The target is an orphan protein from Glaciecola: MARKTALQTLLETHPNLVHSELCKVTSHVQREEDGWFVNTLLIVKSDVPFIFKRRKKYKNLESSVVNLTYYPEVKEIAGMEFETMKVVRIKVS

The starting design is an 85-residue minibinder: MSSSPRSIESLMNRALASGARFLEELAERAARRFSSDSRRARELERALSEVVEALEAYKRNGRNEKDRRRFKRALWEFLMILSPN

Backbone model:
């Protein structure tokens, strides 16, 4: 039996996660906040942002193709609720 | 019963129909909360300016797809600055 990958293990232990491959990034905005770099991606054919945080600057991904593992999150912003995607794993294709 | 999450398109449509004043009001309220964080206040001011510029370009250039993407991007950047962590 072949050993499970880290991705396979993650998906099996967190069934609410979605994995999407070959996502084309149309916008990447990076903003520093409280010692973190908050990354907001817009993806072709999606109207919701994909968000992840890192302690270090992340390279600009605009026009890149990425594989994303994520789950939906509702954020309250200025008294309004928006669906966003929280990215737990990203890999540049 | 409870409302569905708002789409970004509903905010874009509101700004097209009624102008950006409601976004300016949101920014004014947030700026009062950010008064001790001058960097975040400056980021908010720049983001609001870009939303207004992108909205006007979108309207001026016949609502083409390139300007729509700029407007959507600008609006998300603005909202993310308003967002609590």
């Amino acid at each position: 039996m072949a050993r499970k990958t880290a991705l396979q293990t993650l998906l099996e232990t967190h069934p609410n996660l979605v994995h999407s491959e070959l996502c084309k990034v149309t916008s990447h905005v990076q903003r520093e906040e409280d010692g973190w770099f908050v990354n907001t991606l817009l993806i072709v054919k999606s109207d919701v942002p994909f968000i992840f945080k890192r302690r270090k600057k992340y390279k600009n991904l605009e026009s890149s193709v990425v594989n994303l593992t994520y789950y939906p999150e509702v954020k309250e912003i200025a008294g309004m609720e928006f669906e966003t995607m929280k990215v737990v794993r990203i890999k540049v294709s | 019963m409870s409302s569905s999450p708002r789409s970004i398109e509903s905010l874009m449509n509101r700004a097209l129909a009624s102008g950006a004043r409601f976004l300016e009001e949101l920014a004014e309220r947030a700026a009062r909360r950010f008064s001790s964080d001058s960097r975040r206040a400056r980021e908010l001011e720049r983001a609001l300016s870009e939303v207004v510029e992108a909205l006007e370009a979108y309207k001026r250039n016949g609502r083409n797809e390139k300007d729509r993407r700029r407007f959507k991007r600008a609006l998300w950047e603005f909202l993310m600055i308003l967002s609590p962590n």

The site is made up of target strands and nearby loops. Its hydrophobic residues include V29, L42, P49, I51, I77, M80 and F82, and its charged ones include R31, E33, D47 and E62. The binder meets it mainly through helix 4, while its N-terminal loop forms a backbone hydrogen bond with target E81.

All structures and effects on binding are computational predictions, not measurements. Each variant mutates the template, meaning the best binder so far, and is compared with it.

## Variant 1: L26Y/E43R/R73T/L79E

Binder L26 rests on target A78, E43 on target R31, and L79 on target I77 and F82, while R73 bonds to target S27 and E62. The combination is predicted to be strongly deleterious. No reliable pose emerges, so contacts cannot explain the result, though a charge in place of L79 is a plausible liability.

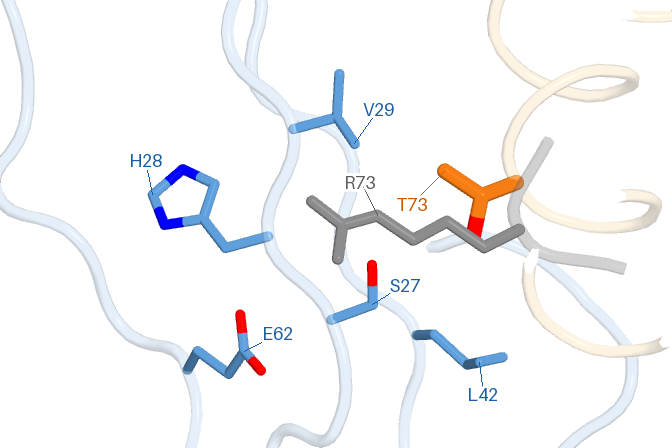
R73T near target S27 and E62, with the old side chain in gray, the new one in orange and target residues in blue. Throughout, dashed lines are the polar contacts of just the one model drawn; a bond that most other predictions lack is treated as absent in the text.

## Variant 2: E43F/I81F

Binder E43 and I81 both lean against target R31. The pair of phenylalanines is predicted to be deleterious. F81 reaches target V29 and R31, but F43 finds no lasting partner. Removing an acid beside the target's arginine may contribute.

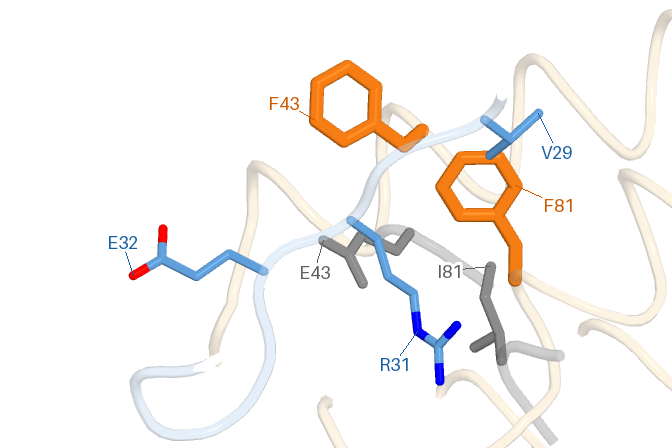
E43F and I81F with target V29, R31 and E32.

## Variant 3: M80E

Binder M80 lies against target I51 and K75. Glutamate here is predicted to be strongly deleterious. It hydrogen bonds to target T40 and R31 instead, and binder W76 loses target L42. The new polar bonds apparently cannot replace methionine's nonpolar fit.

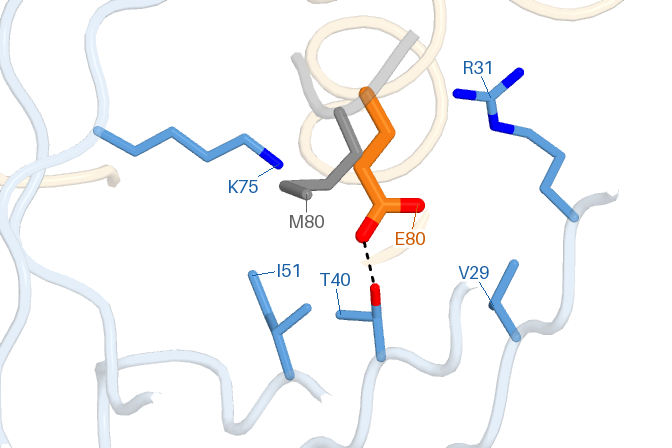
M80E among target R31, T40, I51 and K75.

## Variant 4: R39Y

In helix 3, binder R39 hydrogen bonds to the backbone of target E32. The mutation is predicted to be neutral, so the template stays. Y39 makes no persistent contact, suggesting that the original bond is dispensable.

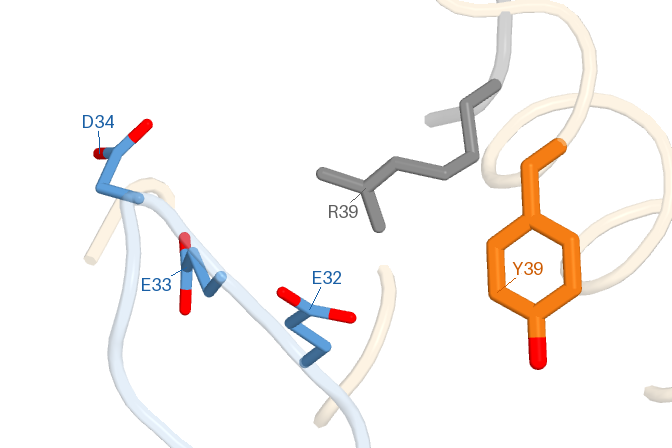
R39Y near target E32, E33 and D34.

## Variant 5: E77D

Binder E77, in helix 4, touches target V29. Shortening it by one methylene is predicted to be beneficial, and this variant becomes the template. D77 touches the same valine, so the contacts leave the gain unexplained. The shorter acid may hold its charge in a better position.

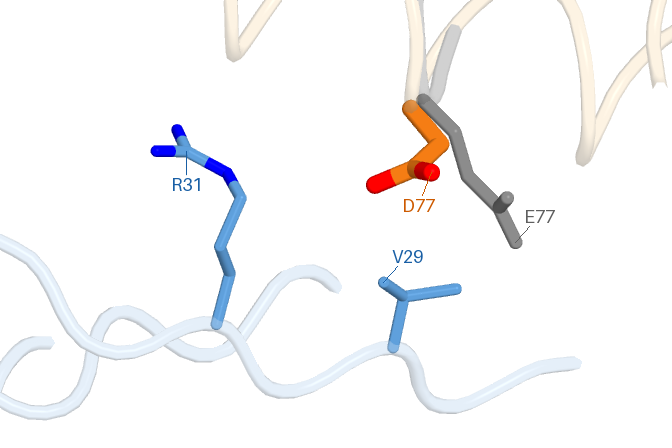
E77D beside target V29 and R31.

## Variant 6: S4E

Binder S4 sits in the N-terminal loop without a regular target partner. The predicted effect is neutral. E4 is equally unengaged, which probably explains the tolerance, although binder P5 loses target E83 and D77 loses target V29.

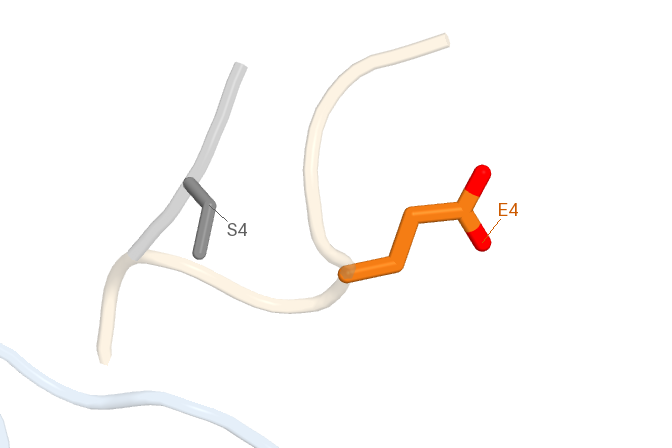
S4E, with the old binder overlaid on the new pose and no target residue close enough to draw.

## Variant 7: P5R

Binder P5 nestles against target F82 and E83. Arginine is predicted to be neutral. It only grazes target V74, E81 and E83, so proline's contacts seem replaceable, and nearby acids do not guarantee a salt bridge.

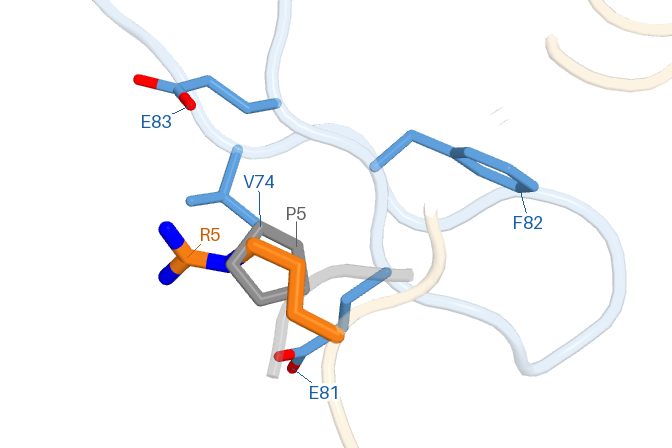
P5R with target V74, E81, F82 and E83.

## Variant 8: P5L/R6I/E45S/R46K

Binder P5 contacts target F82 and E83, while R6 lies along target M80 and F82 and bonds backbone to backbone with target E81. Binder E45 and R46, in helix 3, have no stable target contacts. Together the mutations are predicted to be beneficial, and all four enter the template.

L5 now meets target V74 and E81, and I6 keeps the arginine's contacts. Aliphatic side chains plausibly suit this partly hydrophobic surface, but no single mutation can be credited.

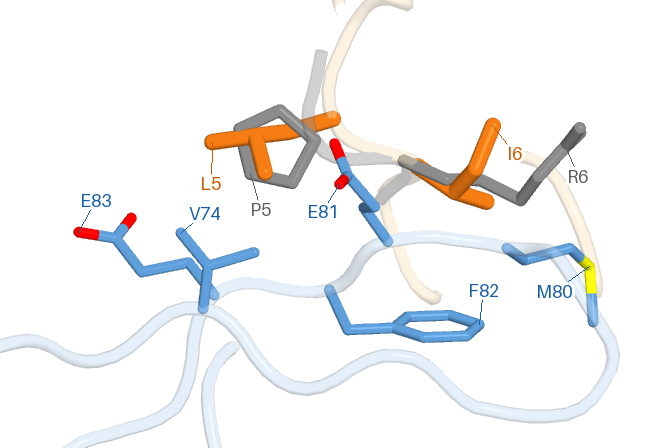
P5L and R6I against target V74, M80, E81 and F82.

## Variant 9: M80E

In the updated template, binder M80 still contacts target I51 and K75. The mutation is again predicted to be strongly deleterious. E80 hydrogen bonds to target T40 and forms a salt bridge with target K75, yet it leaves target I51, and binder W76 again loses target L42. Even a paired charge seems a poor substitute for hydrophobic contact here.

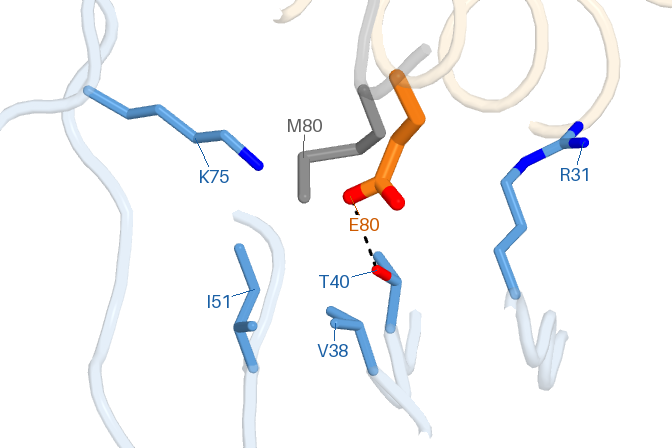
M80E with target T40, I51 and K75.

## Variant 10: L5Y/R73Y

Binder L5 touches target V74 and E81. Binder R73 contacts target V29, hydrogen bonds to target S27 and pairs with target E62. The two tyrosines are predicted to be deleterious. Y5 meets target V74 and E83, while Y73 hydrogen bonds to target T26 and lies against target S27 and L42. The lost salt bridge may outweigh these additions.

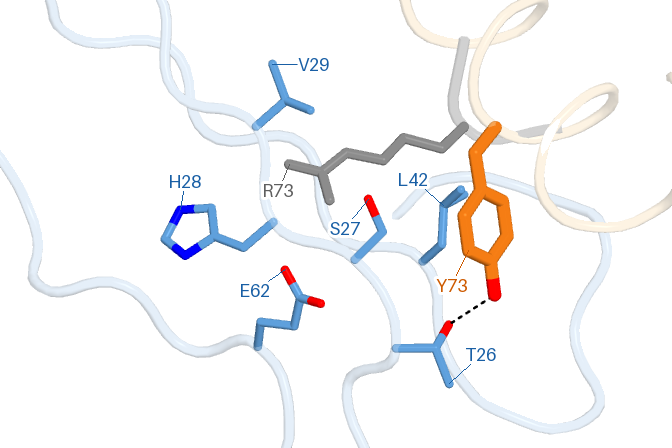
R73Y near target T26, S27, L42 and E62.

## Variant 11: I8Y/W76F

Binder I8, in helix 1, just brushes target D47, whereas W76 sits among target L42, P49 and F82. This variant is predicted to be strongly deleterious. Y8 remains marginal, and F76 contacts target T40, L42 and P49 but no longer F82. The smaller ring may cover the patch less well, though either mutation could be responsible.

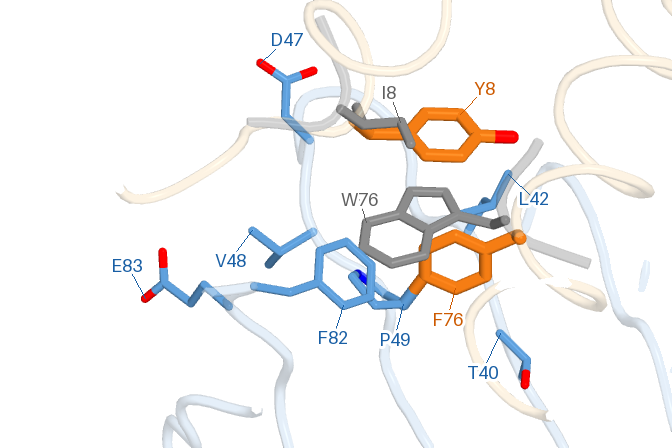
I8Y and W76F with target L42, D47, P49 and F82.

## Variant 12: I8F

Binder I8, with its glancing contact to target D47, now changes alone. Phenylalanine is predicted to be strongly deleterious. F8 hardly engages the target either, but binder L26 loses target A78 and N85 loses target E33. Local contacts do not explain the effect. An aromatic ring here may disturb how the binder sits, which also cautions against blaming W76F alone for the previous result.

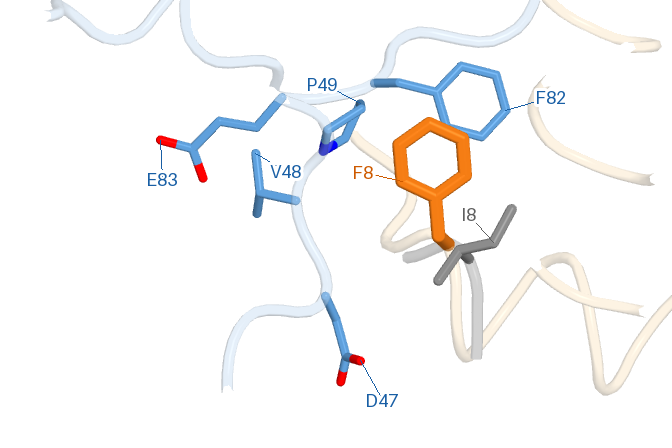
I8F near target D47, P49 and F82.

## Variant 13: E9D

Binder E9, in helix 1, holds a negative charge close to target D47. Aspartate is predicted to be neutral. The like charges remain neighbours, so any repulsion presumably persists.

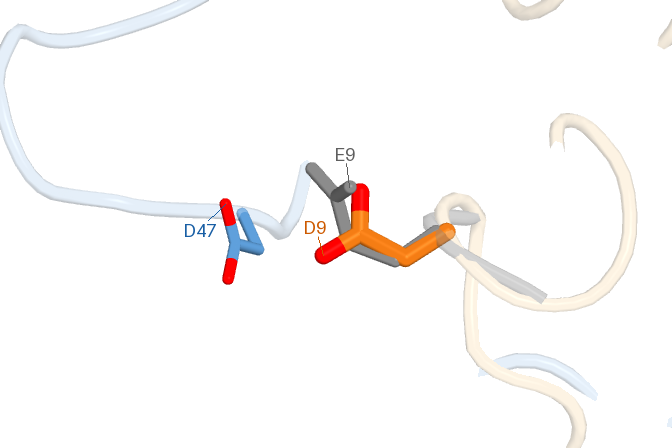
E9D beside target D47.

## Variant 14: R73M/L79Y

Binder R73 engages target S27, V29 and E62, and L79 covers target I77 and F82. The predicted effect is deleterious. M73 spreads over target S27, V29, T40 and L42, and Y79 adds target M80. However, the salt bridge to target E62 disappears and binder W76 loses target L42. The missing charge or the extra bulk could be the cost.

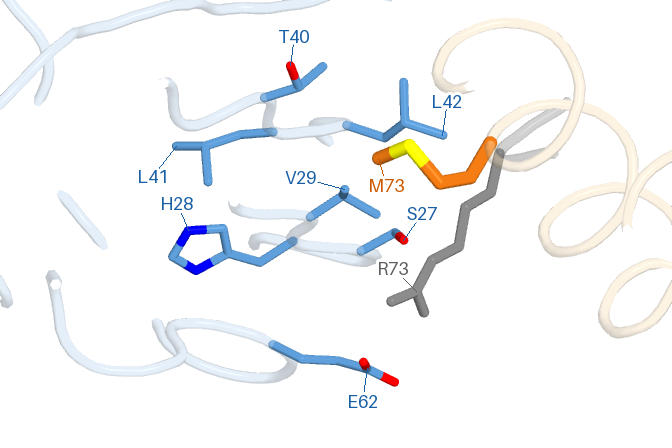
R73M with target S27, V29, T40, L42 and E62.

## Variant 15: E9R/P84Q

Binder E9 faces target D47, and P84, in the C-terminal loop, skims target K75 and E76. The pair is predicted to be beneficial and is carried into the template. R9 forms a salt bridge with target D47, whose backbone also gains a hydrogen bond from binder W76. Q84 takes over from binder N85 against target E33. Turning repulsion into attraction is a likely reason, consistent with the neutral E9D, although P84Q may contribute.

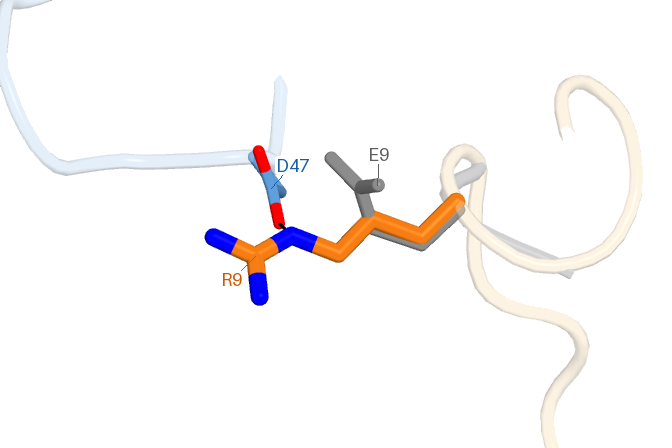
E9R beside target D47.

## Variant 16: L5M/I6Y/W76K/D77W

Binder L5 and I6 cover target V74 and M80 through F82, and W76 sits on target L42, P49 and F82. Binder D77 touches target V29 and, in this template, pairs with target R31. The set is predicted to be strongly deleterious.

The binder shifts. M5 moves to target E83, Y6 loses target F82, and W77 keeps only target V29. K76 hydrogen bonds to the backbone of target S46 and leaves the hydrophobic patch, probably one of several costs.

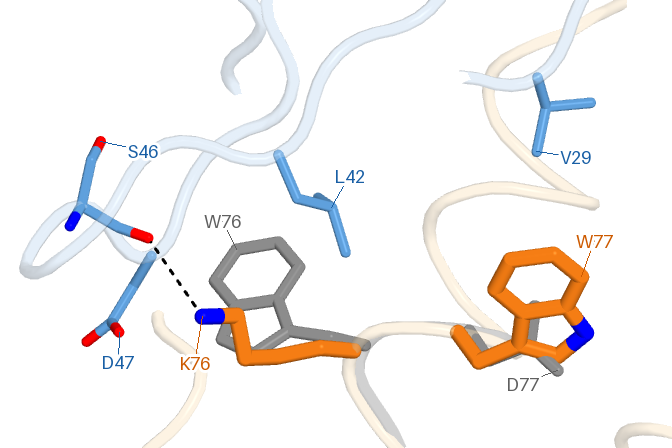
W76K and D77W near target V29, L42, S46 and D47, with the old binder overlaid on the new pose.

## Variant 17: R73G/L79P

Binder R73 bonds to target S27 and E62, and L79 rests against target I77 and F82. These mutations are predicted to be strongly deleterious. The binder cannot be placed with confidence, leaving no contacts to interpret. Both interface side chains are gone, and glycine and proline may also destabilize helix 4.

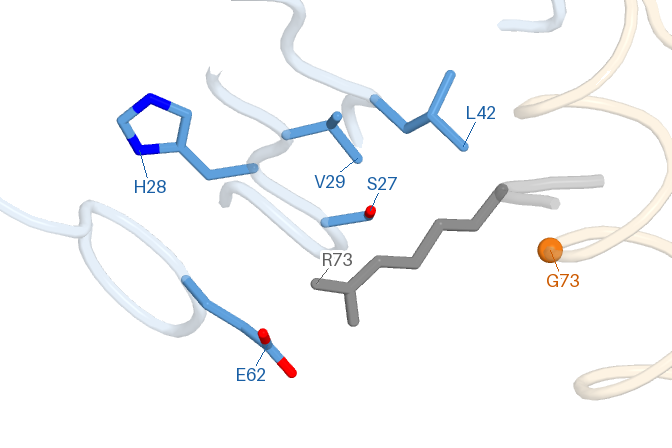
R73G with target S27, V29 and E62.

## Variant 18: S3R/L5R/D77E/Q84V

Binder S3 hydrogen bonds to target E81, and L5 contacts target V74, E81 and F82. Binder D77 engages target V29 and R31, and Q84 touches target E33. The combination is predicted to be deleterious. R3 gains salt bridges to target E76 and E81, and V84 retains target E33, but R5 touches only target E83 and E77 lacks the bridge to target R31. Undoing E77D probably accounts for part of the decline.

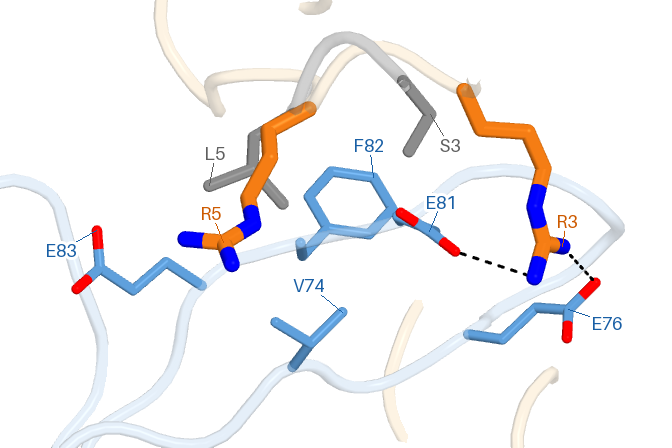
S3R and L5R with target V74, E76, E81 and E83.

## Variant 19: S4R

Binder S4 makes only slight contact with target E81. Arginine is predicted to be neutral and stays just as peripheral. With either charge tolerated, this position appears to matter little.

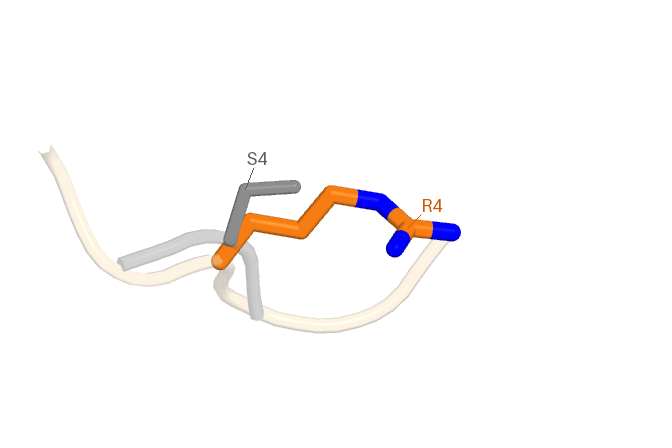
S4R, with no target residue close enough to draw.

## The resulting design

The best design overall is variant 15, which carries P5L/R6I/E9R/E45S/R46K/E77D/P84Q. Relative to the start, this set is predicted to be strongly beneficial, and the interface is modelled with confidence.

Final sequence: MSSSLISIRSLMNRALASGARFLEELAERAARRFSSDSRRARELSKALSEVVEALEAYKRNGRNEKDRRRFKRALWDFLMILSQN

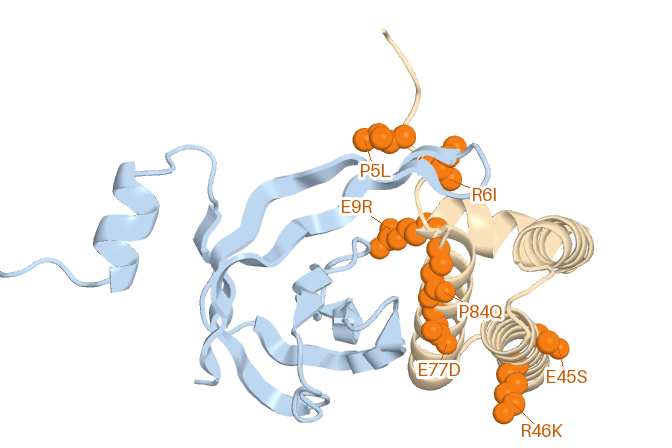
The final complex, with the target in pale blue, the binder in pale orange and side chains that differ from the start as orange spheres.

## What this target wants

The predictions favor a hydrophobic face on binder helix 4: W76 against target L42, P49 and F82, L79 against target I77 and F82, and M80 against target I51 and K75. The evidence is clearest for binder M80, since the other two change only alongside further mutations.

Around that face they favor complementary charges, with binder R73 at target E62, R9 and K72 at target D47, and the short acid D77 at target R31. In the N-terminal loop, the favored design sets aliphatic L5 and I6 against target V74, M80 and F82 and keeps the backbone bond to target E81. Binder positions 4 and 39 look permissive.

The predictions disfavor glutamate at binder position 80 and an aromatic ring at position 8. Less directly, they argue against replacing R73 or W76, or putting a charge, proline or tyrosine at position 79. They favor keeping the hydrophobic face and its surrounding salt bridges over trading either for new contacts.